# A minibinder for an eL8/eL30/eS12/Gadd45 domain protein

The target was the ribosomal protein eL8/eL30/eS12/Gadd45 domain-containing protein from Bacilli.

Target sequence: MHDNRQKVLNLLGLARRANKLVTGQDLVLAAIRKQKVALVFLAHDGGASSQKKFTDKAHFYQIPLVTDFTRDELTNATGMARSVIGVNDQGFAKQMKAYLRKQEDDT

Starting binder sequence: MSPADRRHAEDVLDNIELFEPAFPFSGDRPAYVRAMQSVRRDKLEQARARGFESAARLLEEMPTDDFEEAREMARRLLAQ

Predicted structure:
Amino acid sequence: MHDNRQKVLNLLGLARRANKLVTGQDLVLAAIRKQKVALVFLAHDGGASSQKKFTDKAHFYQIPLVTDFTRDELTNATGMARSVIGVNDQGFAKQMKAYLRKQEDDT
Amino acid sequence: MSPADRRHAEDVLDNIELFEPAFPFSGDRPAYVRAMQSVRRDKLEQARARGFESAARLLEEMPTDDFEEAREMARRLLAQ
């Protein structure tokens, strides 16, 4: 049985290989402001100031934010040591959100 | 099957959706398909290089258009 959290992590790995990720705090912030990112992952075990900054910006610009994963989980999924990752492809973002909704419904 | 070979075959089963080309997708589907095929090739190459014959056979022979058949093949292999 597959955990839908793991399915989201698998899609992140695919999105990286498809060159559909934005990484780096400044680049992700710029993408949020420009509406050039469809979904943002923010590791829940990152620093408090980073947490507040990205949470506030994602909310203001109405970009969906996912905080379900640790930095290690995001790093293992993508092969990049990152606490924040933007997904800039609507198809990847839509499917990732669908898996997260399914996990909530299956409770 | 060796323990390491078993672990790699179990990884394929746990991540079977990565190898399903019929996965519904509304974005850049060619980029998705290329990424998926790249993962499958890398895992197959790694399995062969490490001598993981059962994992390699699964990666070579697993159907790409029937997700449930692929799962069943992996389960049967792991039950040996």
């Amino acid at each position: 049985m597959h955990d839908n959290r793991q399915k989201v992590l698998n899609l992140l790995g695919l999105a990286r290989r498809a060159n559909k990720l934005v990484t780096g705090q400044d680049l992700v912030l710029a993408a949020i402001r420009k509406q050039k990112v469809a979904l943002v992952f923010l590791a829940h075990d990152g620093g408090a100031s980073s947490q507040k900054k990205f949470t506030d910006k994602a909310h203001f610009y109405q970009i969906p934010l996912v905080t379900d994963f640790t930095r290690d989980e995001l790093t293992n999924a993508t092969g990049m040591a990152r606490s924040v990752i933007g997904v800039n492809d609507q198809g990847f973002a839509k499917q990732m959100k669908a898996y997260l909704r399914k996990q909530e419904d299956d409770t | 099957m060796s323990p390491a070979d078993r672990r790699h075959a179990e990884d394929v089963l746990d991540n079977i959706e990565l190898f399903e080309p019929a996965f519904p997708f509304s974005g850049d589907r060619p980029a998705y398909v290329r990424a998926m095929q790249s993962v499958r090739r890398d895992k197959l190459e790694q399995a062969r290089a490490r001598g993981f014959e059962s994992a390699a056979r699964l990666l070579e022979e697993m159907p790409t258009d029937d997700f449930e058949e692929a799962r069943e093949m992996a389960r049967r292999l792991l039950a040996q």

All structures and effects on binding were computed rather than measured, with each outcome reflecting how a prediction rated the interface.

## Positions 31 and 32 of the binder's second helix

The first trial changed binder alanine 31 to methionine, and predicted binding was weaker. Neither the starting design nor the variant could be placed reliably on the target, so no contacts explained the difference. The starting design remained the running best.

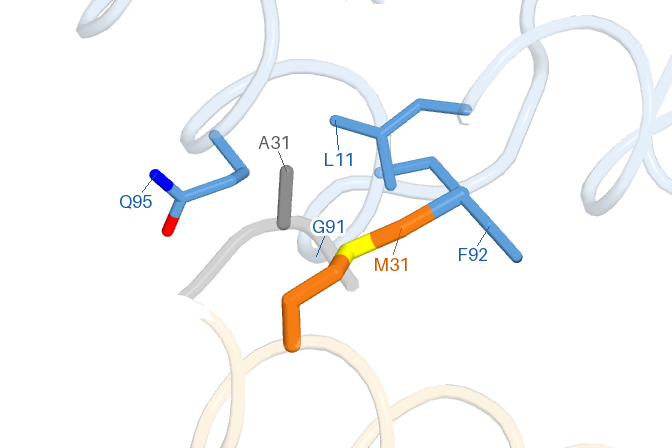
Binder alanine 31 (gray) to methionine (orange), with target Leu11, Gly91, Phe92 and Gln95 in blue and the old binder laid onto the new pose. Throughout, dashed lines are the polar contacts of just the one model drawn; only those that persist from model to model count as bonds in the text.

Changing binder alanine 31 to leucine also lowered predicted affinity. The branched side chain left the binding arrangement as uncertain as the flexible methionine had.

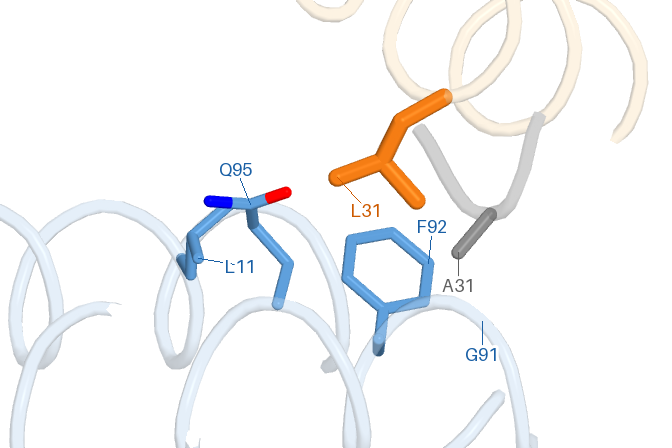
Binder alanine 31 to leucine, overlaid in the new pose with target Leu11, Gly91, Phe92 and Gln95.

The next trial, binder alanine 31 to tryptophan, underperformed in silico, again without a dependable model of the complex. Extra hydrophobic bulk here seemed unhelpful, whether aliphatic or aromatic.

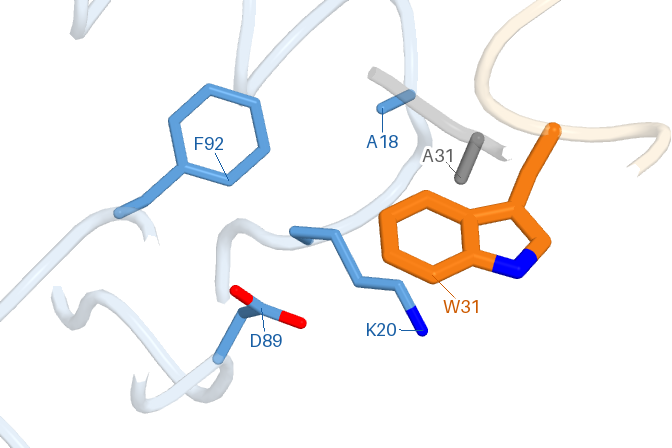
Binder alanine 31 to tryptophan, with target Ala18, Lys20, Asp89 and Phe92.

One position along, changing binder tyrosine 32 to glutamate was computed to be unfavorable. An aromatic ring gave way to a negative charge, but with the binder's placement still unresolved, the loss could not be traced to a contact.

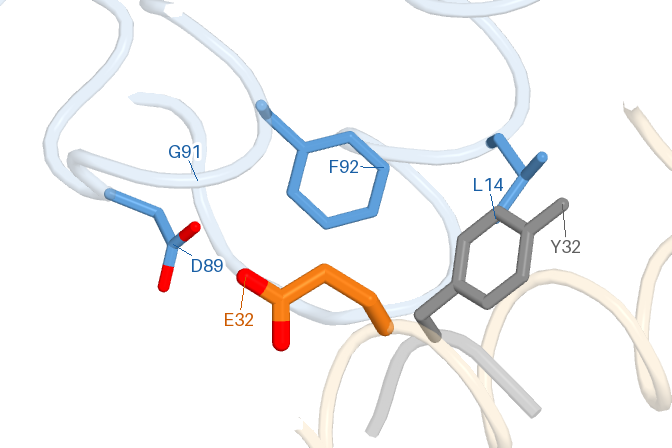
Binder tyrosine 32 to glutamate, with target Leu14, Asp89, Gly91 and Phe92.

## Position 25 of the binder's first helix

When binder phenylalanine 25 was changed to glycine, predicted binding was far stronger. The binder now took up a well-defined position on the target, although Gly25 itself made no consistent contact with it. The benefit was therefore probably indirect: the phenyl ring may have obstructed the approach, or glycine may have allowed a better backbone conformation near the end of the helix. This variant became the running best.

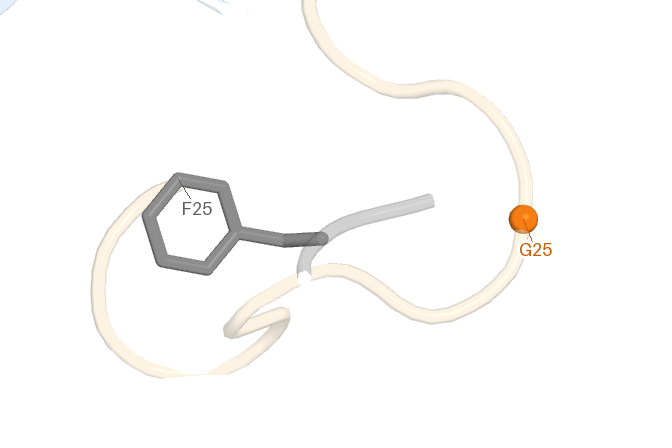
Binder phenylalanine 25 to glycine, overlaid in the new pose, with no target residue near enough to be drawn.

## Around target Leu14, Arg17 and Ala18

With Gly25 carried forward, changing binder alanine 31 to tyrosine sharply decreased predicted affinity. Ala31 had only grazed target Ala18 and Lys20, and with tyrosine the complex was no longer well defined. A light contact need not mean spare room, and the ring was probably too large for this site.

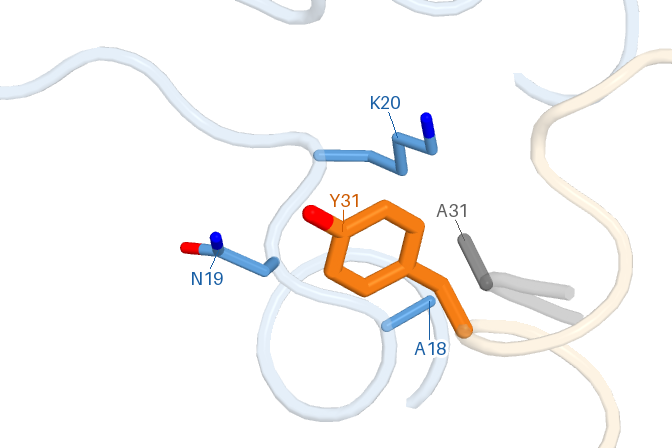
Binder alanine 31 to tyrosine, with target Ala18, Asn19 and Lys20.

A turn further along the second helix, binder alanine 35 to glutamine was computed to be highly unfavorable. The alanine had rested against target Arg17 and Ala18, whereas the variant had no reliable placement. This suggested a close approach that could accommodate a methyl group but not a long polar side chain.

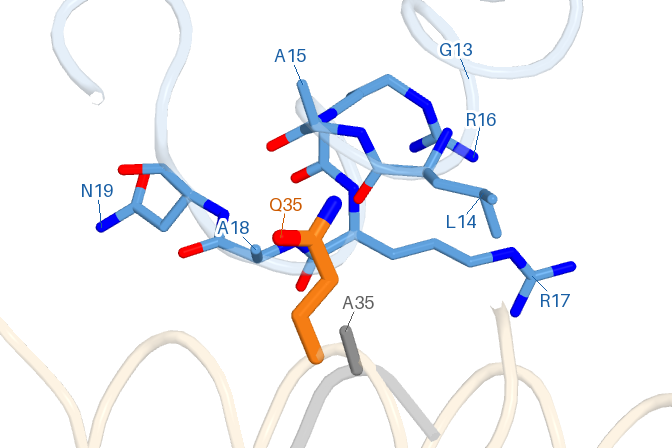
Binder alanine 35 to glutamine, laid onto the earlier pose beside the target stretch from Gly13 to Asn19.

Changing binder asparagine 15 to isoleucine gave what was expected to be a much weaker binder. Asn15, on the first helix, had brushed target Leu14, and its replacement left the binding geometry uncertain. Although a hydrophobic side chain can suit a neighboring leucine, isoleucine branches close to the backbone and may have had an unsuitable shape.

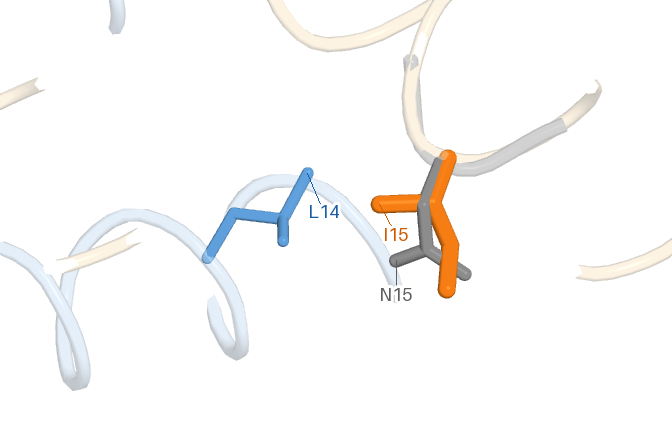
Binder asparagine 15 to isoleucine, laid onto the earlier pose beside target Leu14.

The change of binder serine 38 to glutamate made predicted binding far weaker. Ser38, on the second helix, had formed hydrogen bonds with target Arg17, including one involving the backbone. Glu38 replaced these with a salt bridge to the same arginine. Complementary charge apparently could not make up for the close hydrogen bonding that the short serine allowed.

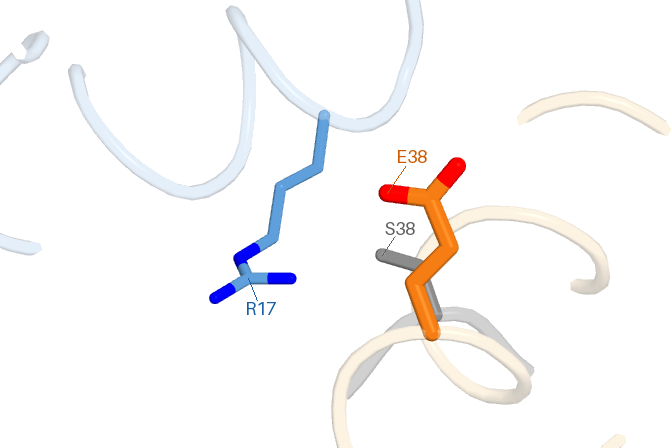
Binder serine 38 to glutamate, with target Arg17.

Predicted affinity fell steeply when binder leucine 18 was changed to lysine. From the first helix, Leu18 had nestled among target Lys7, Asn10, Leu11 and Leu14, but the variant found no clear binding position. Lysine would have brought a charge against the target's leucines and near the like charge of Lys7, both plausible penalties.

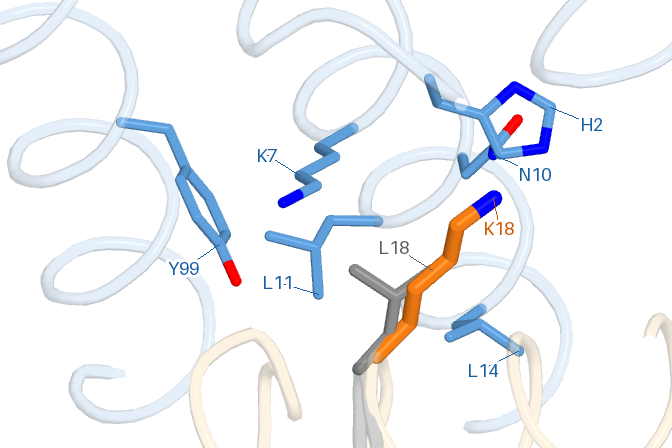
Binder leucine 18 to lysine, laid onto the earlier pose with target His2, Lys7, Asn10, Leu11, Leu14 and Tyr99.

Binder alanine 31 to glutamate underperformed in silico by a wide margin. The light contacts with target Ala18 and Lys20 gave way to an unresolved complex. Any attraction to that lysine was presumably outweighed by the added size, or by repulsion from nearby target Asp89.

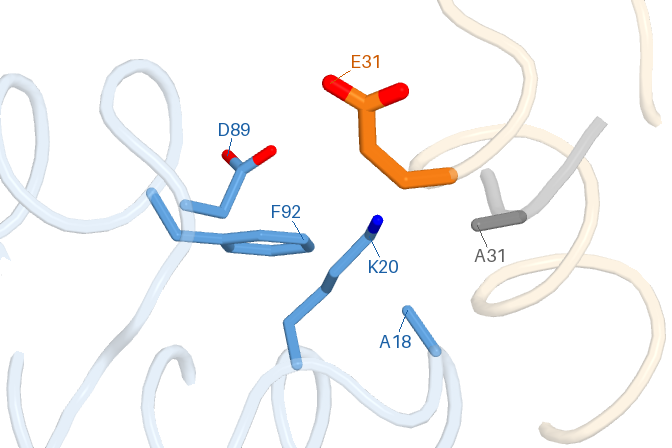
Binder alanine 31 to glutamate, with target Ala18, Lys20, Asp89 and Phe92.

Changing binder alanine 31 to serine left predicted binding essentially unchanged. Serine made the same glancing contacts with target Ala18 and Lys20. As every larger replacement had fared worse than alanine, small size seemed to matter more here than polarity. The running best kept Ala31.

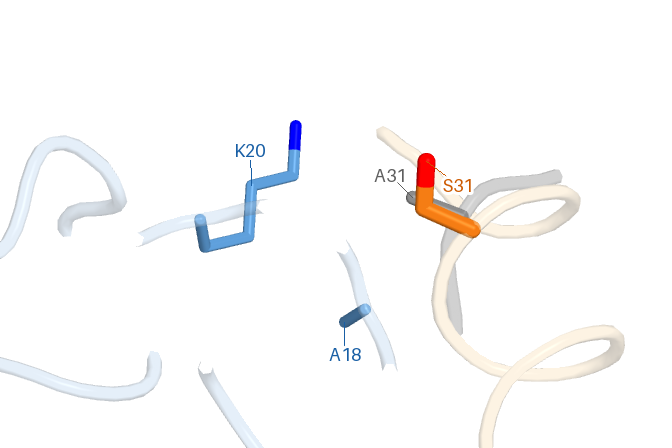
Binder alanine 31 to serine, with target Ala18 and Lys20.

The trial of binder alanine 35 to aspartate produced a large decrease in predicted affinity. Where alanine had fitted against target Arg17 and Ala18, aspartate gave no trustworthy arrangement, despite the neighboring positive charge. Together with the glutamine result, this pointed to a site suited to a small nonpolar residue, though size and polarity were not tested separately.

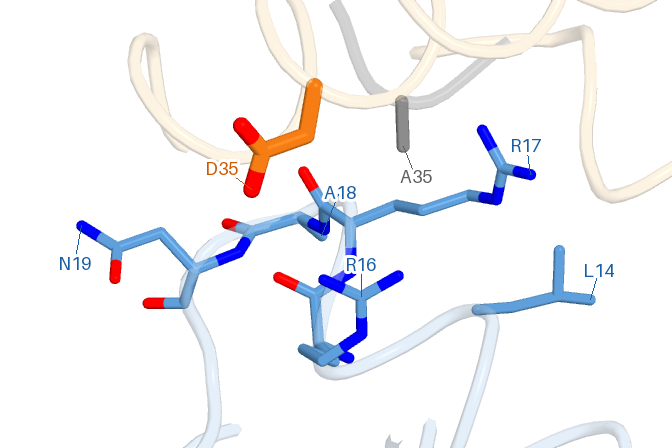
Binder alanine 35 to aspartate, laid onto the earlier pose with target Leu14, Arg16, Arg17, Ala18 and Asn19.

Binder valine 39 to leucine outperformed the running best in silico. Both side chains lay against target Arg17 from the second helix, and the longer leucine may have better matched the hydrocarbon portion of the arginine. Elsewhere, binder Ser38 gained packing against that arginine, while binder Leu18 lost its packing with target Leu14 and binder Pro21 lost its packing with target Gln95. Leu39 joined Gly25 in the new running best.

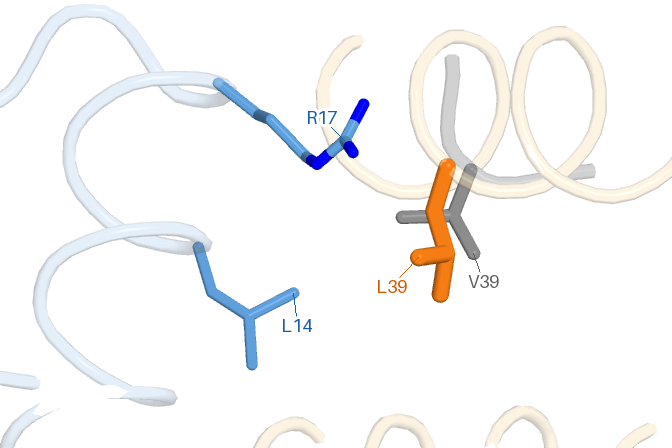
Binder valine 39 to leucine, with target Leu14 and Arg17.

## Around target Asp89, Phe92 and Tyr99

Changing binder tyrosine 32 to methionine weakened predicted binding. The tyrosine had hydrogen-bonded to target Asp89 and leaned against both Asp89 and Phe92, whereas methionine kept only the Phe92 contact. Binder Phe19 also lost its packing with target Phe92, although binder Pro21 regained target Gln95. Tyrosine probably suited this mixed surface by offering both a ring and a hydroxyl, a combination that neither methionine nor the earlier glutamate supplied.

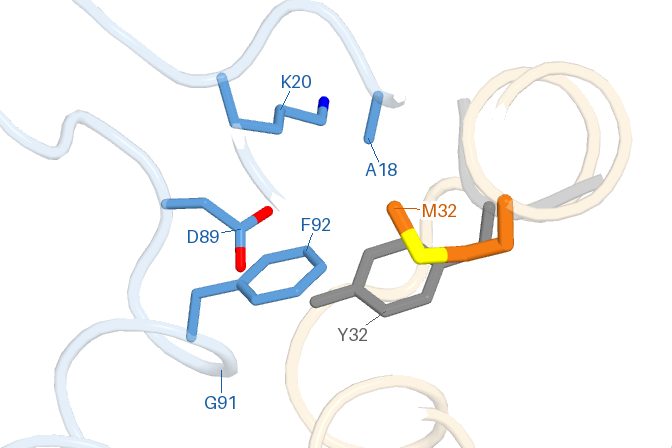
Binder tyrosine 32 to methionine, with target Ala18, Lys20, Asp89, Gly91 and Phe92.

Binder leucine 18 to glutamate was computed to be strongly unfavorable. In the running best, Leu18 sat against target Lys7, Asn10, Leu11 and Tyr99, while the variant could not be positioned with confidence. Since both charges had now fared poorly, the loss of hydrophobic packing was a likelier common cause than repulsion from target Lys7.

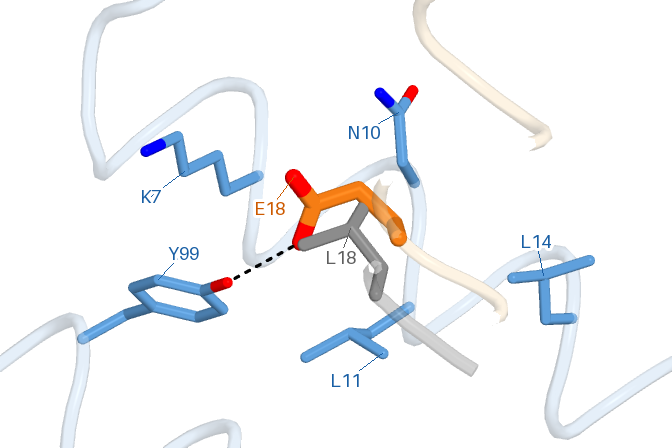
Binder leucine 18 to glutamate, with target Lys7, Asn10, Leu11, Leu14 and Tyr99.

Changing binder phenylalanine 19 to leucine greatly increased predicted affinity. Leucine met the same target residues as the ring had, Leu14 and Phe92, and binder Asn15 now settled against target Leu14 as well. The smaller side chain may have let the first helix seat more snugly, although the contacts alone did not explain the size of the gain. Leu19 was carried into the running best.

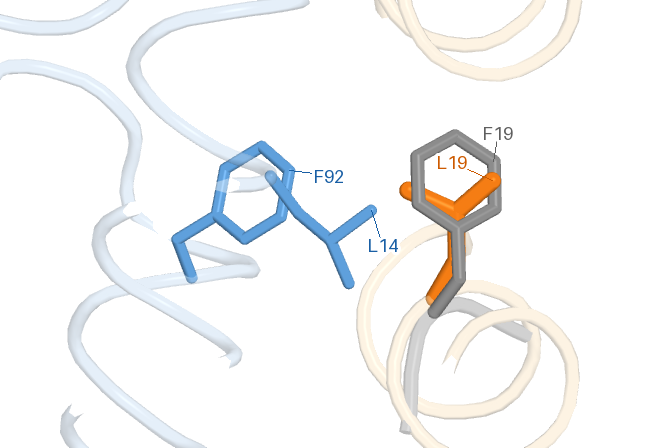
Binder phenylalanine 19 to leucine, with target Leu14 and Phe92.

## The binder's third helix

With binder leucine 58 changed to phenylalanine, predicted affinity stayed about the same. Neither side chain was in consistent contact with the target, which probably accounted for the indifference. Leu58 was retained.

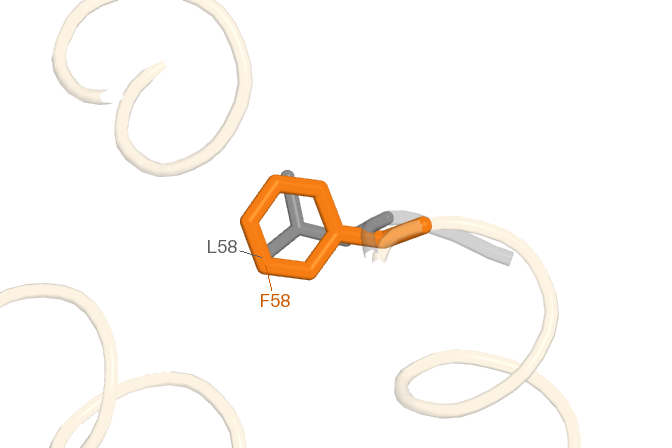
Binder leucine 58 to phenylalanine, with no target residue near enough to be drawn.

## The interface as a whole

The best design overall combined phenylalanine 25 to glycine, valine 39 to leucine and phenylalanine 19 to leucine. It had a confidently modelled interface and was expected to be a far stronger binder than the starting design.

Final binder sequence: MSPADRRHAEDVLDNIELLEPAFPGSGDRPAYVRAMQSLRRDKLEQARARGFESAARLLEEMPTDDFEEAREMARRLLAQ

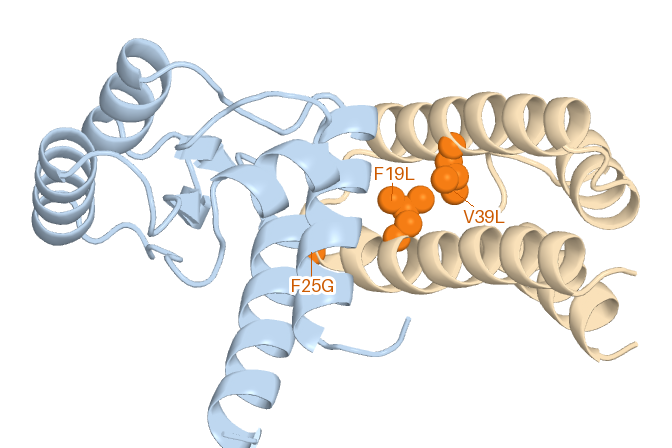
The whole final complex, with the target in pale blue, the binder in pale orange and the side chains that differ from the start as orange spheres.

On the binder's first helix, the predictions favored a compact hydrophobic face. Binder Leu18 lay against target Lys7, Asn10, Leu11 and Tyr99, and binder Leu19 against target Leu14 and Phe92. Binder Asn15 also met target Leu14 and was preferred to isoleucine, while glycine was much preferred to phenylalanine at position 25. On the second helix, the predictions favored tyrosine at 32 to span target Asp89 and Phe92, alanine or serine at 31, and alanine at 35. Target Arg17 was best served by a short hydrogen-bonding serine at binder position 38 and a leucine at 39.

Other modelled contacts were never varied, so their importance remained untested. These were salt bridges from binder Asp28 to target Lys20 and from binder Asp42 to target Arg17, a hydrogen bond from binder Ser26 to target Asp89, and the packing of binder Asp14 with target Met1 and of binder Ala22 with target Phe92 and Gln95.

The predictions argued against a charge at binder position 18, phenylalanine at 19 or 25, large side chains at 31, and larger polar ones at 35. They also disfavored acids at 31, 35 and 38, despite the basic target residues nearby. At those positions, a close fit appeared to count for more than an opposite charge.